# Nanobody mutations against a DUF5615 domain-containing protein from Mucilaginibacter

Target: MKILLDQNISFRVVALLSGLYETIDHVKSLGLTDASDQTIWDYALVNSYTVITFDSDFIDLATLKGTPPKIIWLRFGNSSNLKIANKLLLNADLIRNFITNEDSGIGFLVID

Starting nanobody, numbered sequentially: QGQLVESGGGLVQPGGSLRLSCADAGSTFNTILTGWYRQAPGKERELVARIIIGSDIKYADFVKGRFTISRDNAKSTLYLQMNSLKPEDTAMYYCAKIVFISPVSGVSYWGQGTRVTVSA

Structure prediction before any mutation:
């Protein structure tokens, strides 16, 4: 399971999630900080990442283009790095089940 | 199941107006997002306007203030007011919604579309 954190999530969250996923990366560490949402989308598709983001623009892409890549959309508002990491940890089984689900048609998950 | 039915399309002259309606026969209380999309012949489907329930409205750049999206919750109907229509607005117009099917998972539903033709 490979996770890509979008730029609206601090790269410091990567360390807080250590050991939860096979790979967890941030757009900053991949040189994608200045990339368009379409470029990040395409990168995630080619490299089999699931994208975690606060940005509704990725939901618009998922609506138009379908899945993959899978999108996890965080809607719980402005939050500390620790609160973000705790939300993802509390939902870890749900996220794992969503990522590994091979059924078409469910391409995004919303965490409030 | 989610049943979305678009209406209000037709033939109109450049500079004219149309109001598209999308009636939603299904439940709306768990709707996350609802919007209008279009597909011109030979083109990919593209966003026109959408509402994220509770706050966000987004318009495509080509709208440039000419179109207004609105929702009548009492009638479970989404609208698109289209003014100052141009030939490049000629397309099949679709409404879509995203609803929760579980506490955290969403599914999209699409209408069959209504045709808009803008020609002299």
């Amino acid at each position: 399971m490979k996770i890509l954190l979008d730029q609206n999530i601090s790269f410091r969250v990567v360390a807080l999630l250590s050991g939860l996923y096979e790979t967890i990366d941030h757009v900053k560490s991949l040189g994608l900080t200045d990339a368009s949402d379409q470029t990040i989308w395409d990168y995630a598709l080619v490299n089999s990442y699931t994208v975690i983001t606060f940005d509704s623009d990725f939901i618009d892409l998922a609506t138009l283009k379908g899945t993959p890549p899978k999108i996890i959309w965080l809607r719980f508002g402005n939050s500390s790095n620790l609160k973000i990491a705790n939300k993802l940890l509390l939902n870890a089984d749900l996220i794992r089940n969503f990522i590994t689900n091979e059924d078409s048609g469910i391409g995004f998950l919303v965490i409030d | 199941q989610g049943q979305l039915v678009e209406s209000g399309g037709g033939l109109v002259q450049p500079g004219g107006s149309l109001r598209l309606s999308c009636a939603d026969a299904g439940s709306t209380f768990n709707t996350i997002l609802t919007g209008w999309y279009r597909q011109a012949p030979g083109k990919e489907r593209e966003l026109v306007a959408r509402i994220i329930i509770g706050s966000d409205i987004k318009y495509a750049d080509f709208v440039k203030g000419r179109f207004t999206i609105s929702r009548d919750n009492a009638k479970s109907t989404l609208y698109l007011q289209m003014n100052s229509l141009k030939p490049e607005d000629t397309a099949m117009y679709y409404c879509a919604k995203i609803v929760f099917i579980s506490p955290v998972s969403g599914v999209s539903y699409w209408g069959q579309g209504t045709r808009v033709t803008v020609s002299a």

All structures and binding outcomes here are computed predictions, not laboratory measurements.

## Trial 1: D56Q/I98L/S105M

Problem: In the binder, CDR2's D56 has no lasting contact, while CDR3's I98 rests on target F108 and S105 grazes target I106 and F108. What does D56Q/I98L/S105M do?

Solution: Computed binding holds steady, so the starting design remains the parent. L98 keeps its partner, and M105 reaches target F98 and I106 without net benefit.

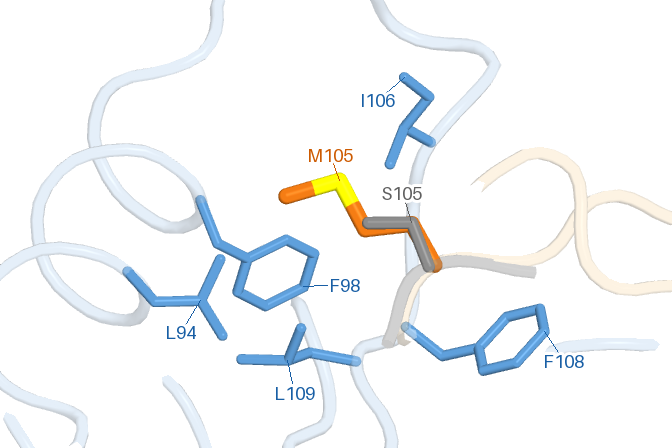
S105M near target F98 and I106, with the old side chain gray, the new orange and target residues blue. Dashes in these pictures mark polar contacts in a single prediction; the text counts only contacts that most of the models share.

## Trial 2: R50A/I98M

Problem: CDR2's R50 hydrogen-bonds to target S56 and forms a salt bridge with target D60; I98 contacts target F108. How does R50A/I98M fare?

Solution: The predicted effect is negative. M98 meets target I59 and F108, and framework Y37 bonds to target D60's backbone. A50 loses both of arginine's polar contacts, the likelier cause.

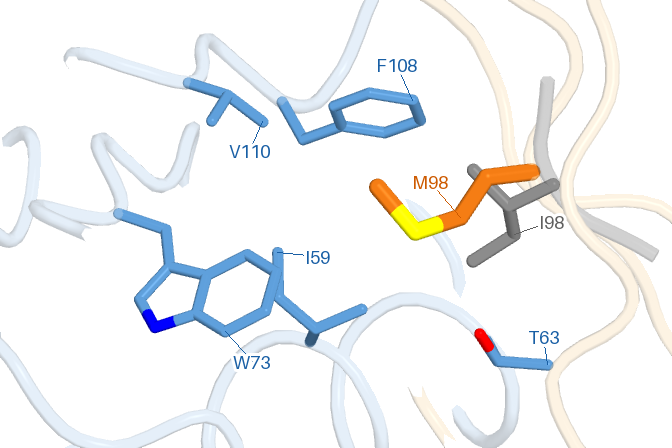
I98M near target I59 and F108.

## Trial 3: I52G/K58N/G106Y

Problem: In CDR2, I52 lies against target W73 and K58 pairs with target D57 and D60. CDR3's G106 skims target G105, I106 and F108. What follows from I52G/K58N/G106Y?

Solution: Computed binding goes down sharply, and no reliable pose emerges. Lost packing, lost charge or tyrosine's bulk could each contribute.

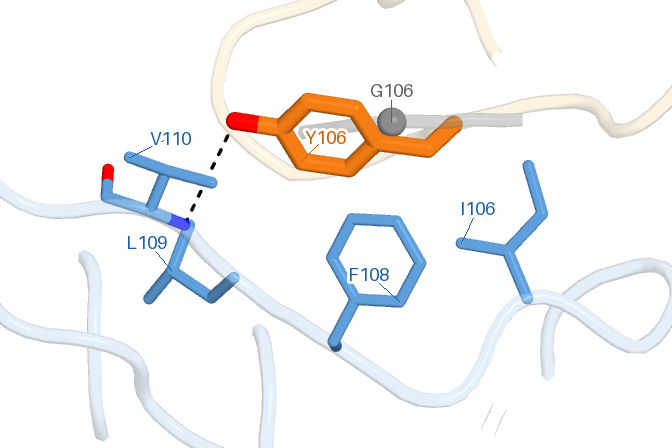
G106Y near target I106 and F108.

## Trial 4: R50H/I101Y

Problem: R50 holds target S56 and D60, while CDR3's I101 has no regular partner. What does R50H/I101Y change?

Solution: The pair is predicted to destabilize the complex greatly, leaving the binder's placement uncertain. Histidine, shorter and mostly neutral, probably cannot replace arginine's salt bridge.

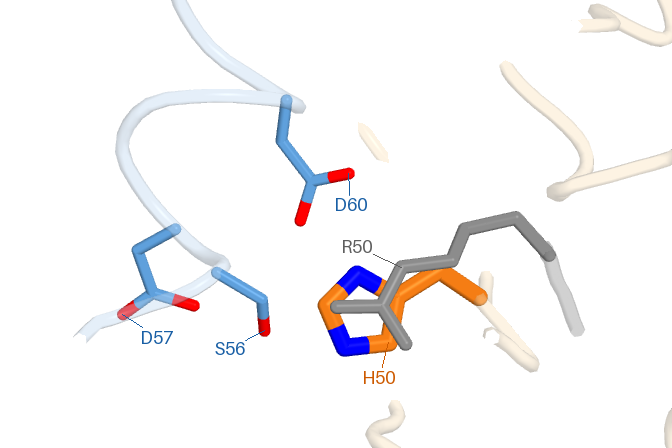
R50H near target S56, D57 and D60.

## Trial 5: F100Q/P103G/S105A

Problem: Within CDR3, F100 contacts target V110, P103 lacks a steady partner, and S105 brushes target I106 and F108. How does F100Q/P103G/S105A compare?

Solution: The modelled interface improves, and this becomes the parent. Q100 adds a hydrogen bond to target V110's backbone, G103 grazes target L94, and A105 meets target F98. G106 pairs backbones with target F108, suggesting that the loop fits this strand better.

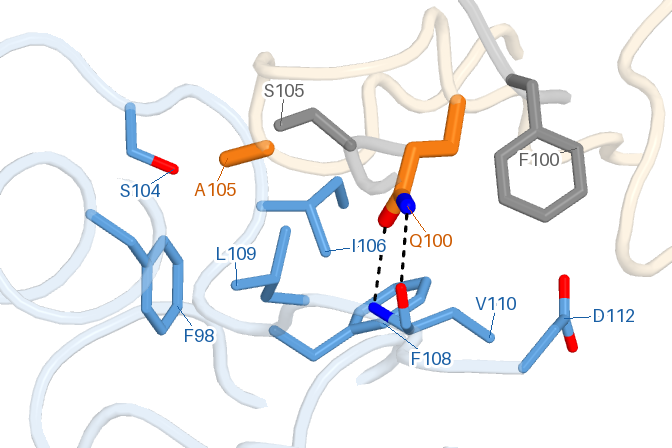
S105A and F100Q near target F98 and V110.

## Trial 6: R50E/Q100M/S108Y

Problem: R50 engages target S56 and D60, Q100 bonds to target V110, and CDR3's S108 has no lasting contact. What about R50E/Q100M/S108Y?

Solution: The predicted effect is strongly negative. E50 puts a negative charge beside target D60, probably turning attraction into repulsion. M100 loses the hydrogen bond, and gains such as Y108 meeting target T63 and F108 do not compensate.

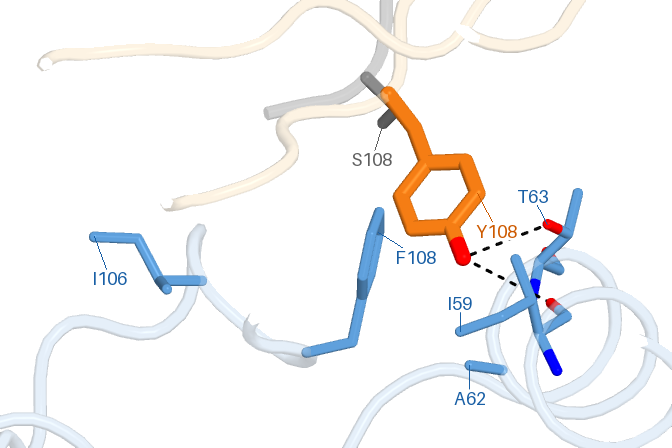
S108Y near target T63 and F108.

## Trial 7: R50Q/Q100I

Problem: The parent's R50 bonds to target S56 and D60, and Q100 to target V110. What does R50Q/Q100I do?

Solution: The modelled interface deteriorates severely, with no trustworthy pose. Chemistry suggests why: Q50 lacks the positive charge, and I100's side chain cannot hydrogen-bond.

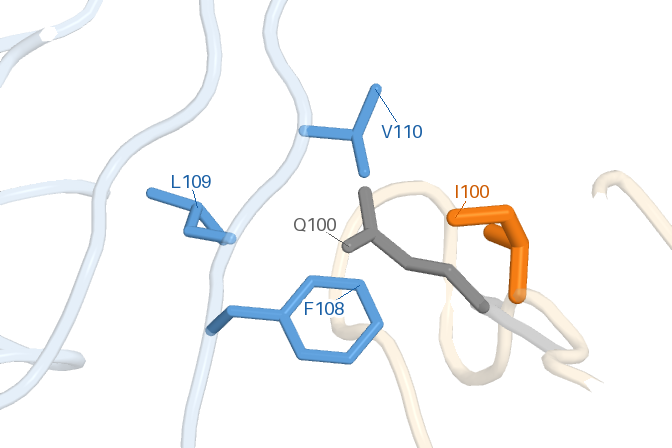
Q100I near target F108, L109 and V110.

## Trial 8: K58R/A105Y

Problem: K58 forms salt bridges with target D57 and D60, and A105 touches target F98. How does K58R/A105Y fare?

Solution: Computed binding is essentially unchanged, and the parent stays. R58 preserves both bridges, so either positive residue seems suitable. Y105 adds target I106 and L109, but Q100 loses its hydrogen bond, perhaps offsetting the gains.

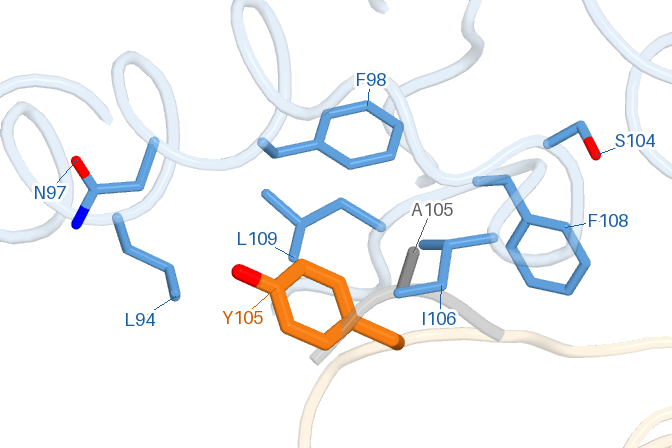
A105Y near target F98, I106 and L109.

## Trial 9: V104Y/V107P/S108P

Problem: In CDR3, V104 only grazes target L94 and L109, while V107 and S108 lack steady partners. What follows from V104Y/V107P/S108P?

Solution: These mutations are predicted to stabilize the complex and are carried forward. Y104 covers target L94, F98, I106 and L109 and bonds to that phenylalanine's backbone. P107 meets target G105, and P108 target T63.

The backbones of I53, G103 and A105 gain hydrogen bonds to target R75, V110 and F108 respectively, while Q100 and G106 lose theirs and A105 leaves target F98. Hydrophobic burial and a stiffer loop may both help.

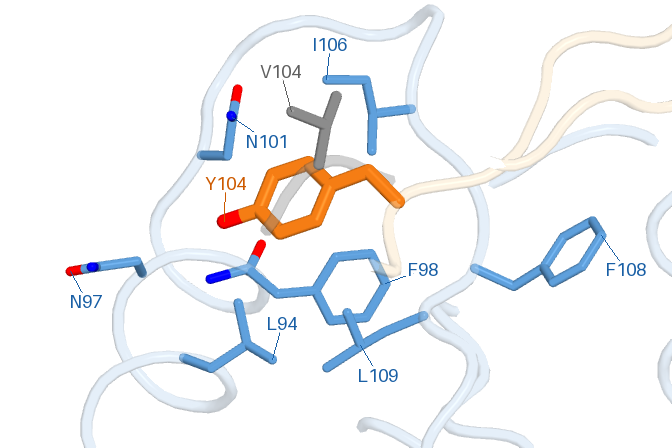
V104Y near target L94, F98, I106 and L109.

## Trial 10: L33H/A105Y

Problem: CDR1's L33 lightly touches target I59, D60 and T63; A105 pairs backbones with target G107 and F108. What does L33H/A105Y change?

Solution: Computed binding goes down steeply. H33 bonds to target D60 and Y105 reaches target V110, but Q100 and G103 lose their hold on that valine. Tyrosine may crowd the loop, or histidine may be costly to bury.

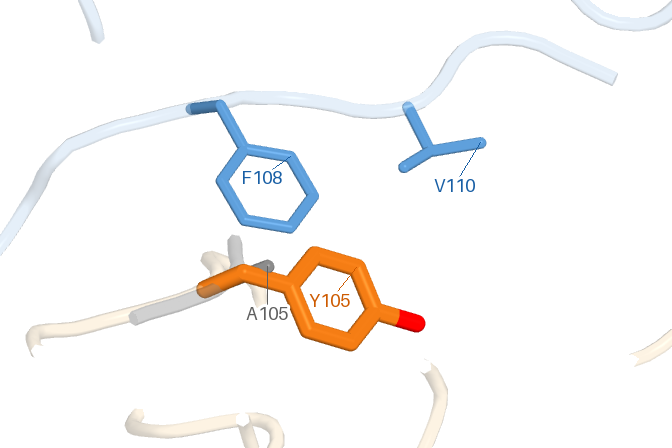
A105Y near target F108 and V110.

## Trial 11: I98Y/G106A

Problem: I98 sits against target T63 and F108, and G106 skims target G105, I106 and F108. How does I98Y/G106A compare?

Solution: The modelled interface deteriorates. Y98 keeps both partners and adds hydrogen bonds to target T63, while A106 grazes target G107. These contacts do not explain the decline.

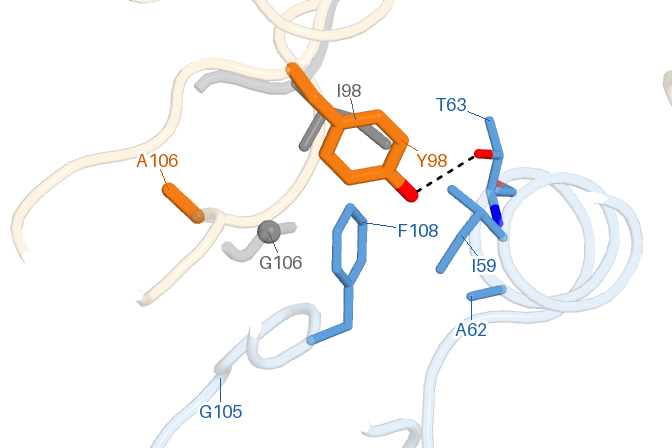
I98Y and G106A near target T63, G105 and F108.

## Trial 12: I98L/S102L/Y104S

Problem: I98 contacts target T63 and F108, CDR3's S102 brushes target L94, and Y104 covers the hydrophobic patch around target F98. What about I98L/S102L/Y104S?

Solution: The predicted effect is negative. L98 loses target T63, L102 finds no partner, and the small serine at 104 scarcely reaches the patch. Reduced packing is a plausible cause.

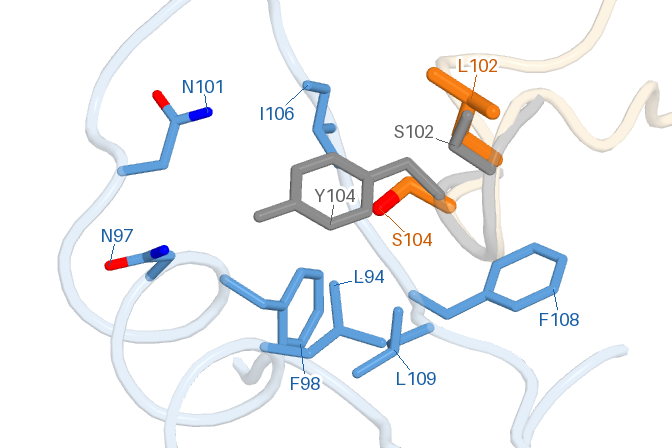
Y104S and S102L near target L94, F98 and L109.

## Trial 13: I52Q/Q100W/G103Y

Problem: I52 rests on target W73, while Q100's side chain and G103's backbone engage target V110. What does I52Q/Q100W/G103Y do?

Solution: The set is predicted to destabilize the complex substantially. Q52 and W100 keep their partners and Y103 meets target L94, but the hydrogen bonds to target V110 and R75 disappear. Added bulk may shift both loops.

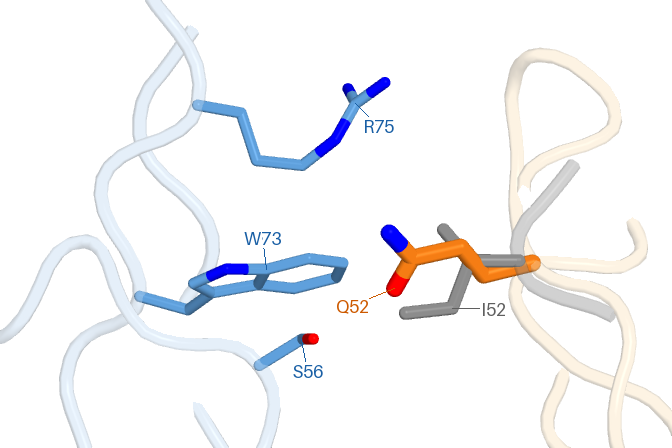
I52Q near target W73 and R75.

## Trial 14: R50I/G103Y/P107Q

Problem: R50 holds target S56 and D60, G103 bonds to target V110, and P107 touches target G105. How does R50I/G103Y/P107Q fare?

Solution: Computed binding goes down. Y103 keeps the backbone bond, and Q107 adds bonds to target G105 and I106. Losing arginine's polar contacts and part of Y104's grip probably outweighs this.

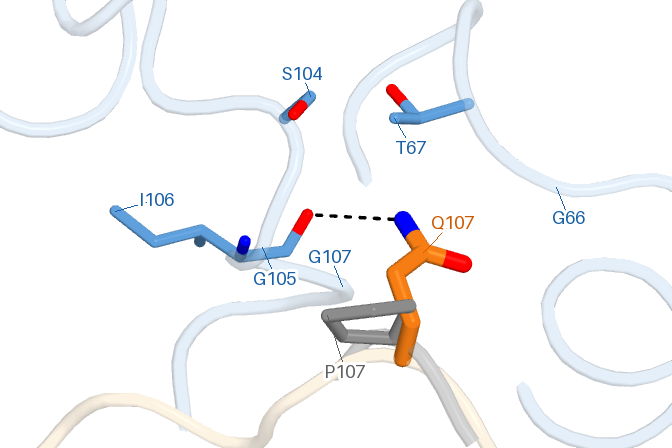
P107Q near target G105 and I106.

## Trial 15: R50Y/S102T/G103K

Problem: R50 engages target S56 and D60, S102 grazes target L94, and G103 pairs with target V110. What follows from R50Y/S102T/G103K?

Solution: The modelled interface deteriorates markedly. Y50 still bonds to target S56, T102 has no steady contact, and K103 gains a salt bridge with target D112. However, positions 50 and 58 both lose their bridges to target D60, which appear to matter more.

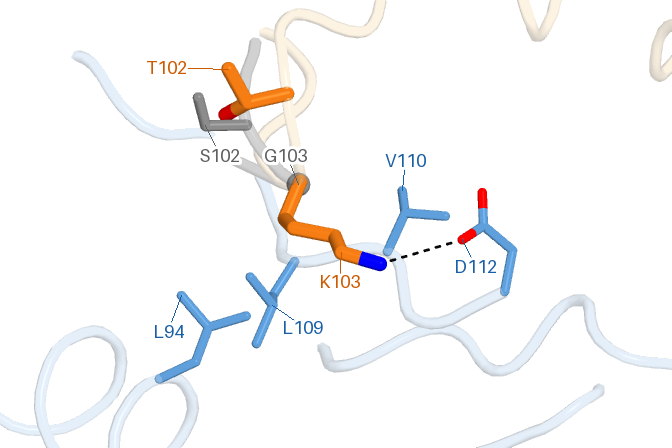
G103K and S102T near target L94, V110 and D112.

## Trial 16: G103P/Y104V/G106H

Problem: G103 bonds to target V110, Y104 spans target L94, F98, I106 and L109, and G106 skims the loop around target I106. What does G103P/Y104V/G106H change?

Solution: The predicted effect is neutral, so the parent stays. V104 gives up most of the patch and H106 has no lasting contact. P103 keeps the backbone bond and covers target L94 and L109, possibly compensating for the missing tyrosine.

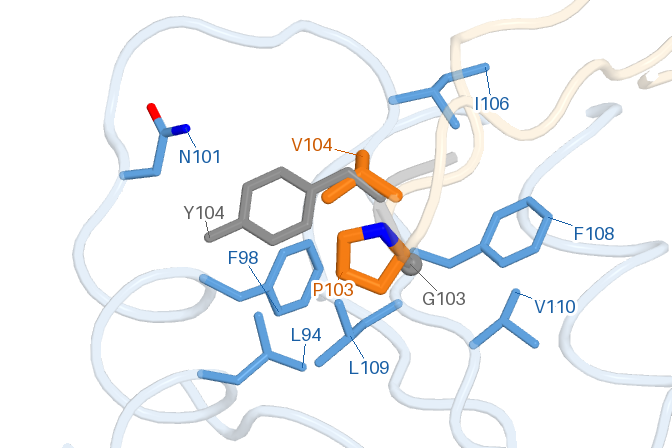
Y104V and G103P near target L94, F98 and L109.

## Trial 17: S102G/G106S

Problem: S102 brushes target L94, and G106 lightly contacts target G105, I106 and F108. How does S102G/G106S compare?

Solution: Computed binding goes up, and both mutations are kept. G102 has no steady partner and S106 makes only glancing contacts. P107 gains target I106 and G107 while Y104 loses its hydrogen bond, so the benefit may come indirectly from loop shape.

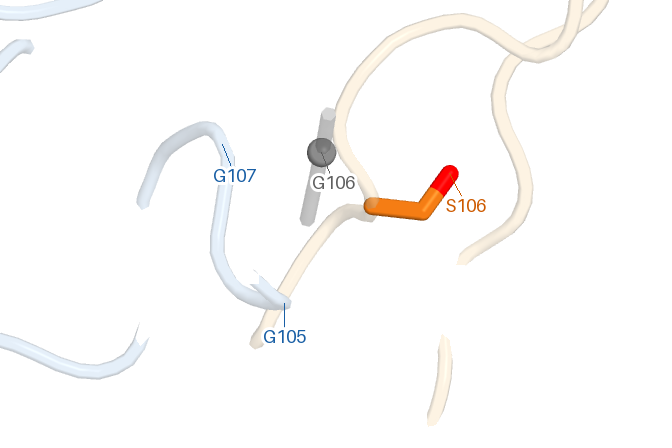
G106S near target G105 and G107.

## The final design

Trial 17 gives the best design, F100Q/S102G/P103G/V104Y/S105A/G106S/V107P/S108P relative to the start. All these mutations lie in CDR3, and predicted binding is far better than at the outset, with a confidently modelled interface.

Final sequence: QGQLVESGGGLVQPGGSLRLSCADAGSTFNTILTGWYRQAPGKERELVARIIIGSDIKYADFVKGRFTISRDNAKSTLYLQMNSLKPEDTAMYYCAKIVQIGGYASPPYWGQGTRVTVSA

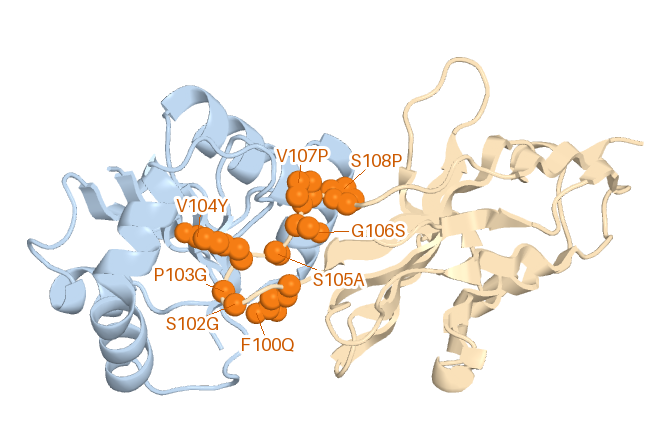
The final complex, with the target pale blue, the binder pale orange and side chains that differ from the start as orange spheres.

## What this target wants

The predictions favor positive charge facing target D57 and D60: arginine at binder position 50, and lysine or arginine at 58. Every trial replacing R50 lowers computed binding, although each includes other mutations. The best design also keeps I52 on target W73, I98 on target T63 and F108, and framework Y37, R45 and W110 against the helix bearing target T63 and L64.

In CDR3, they favor backbone pairing with target G107, F108 and V110, plus hydrophobic cover around target L94 and L109, from Y104 or perhaps P103. The preferred loop combines Q100, small residues at 102, 105 and 106, and prolines at 107 and 108, though no trial isolates their contributions.

The predictions disfavor negative charge at 50, combinations that strip CDR2's contacts, and bulky combinations that disturb backbone pairing. Extra contacts alone do not reliably raise computed binding.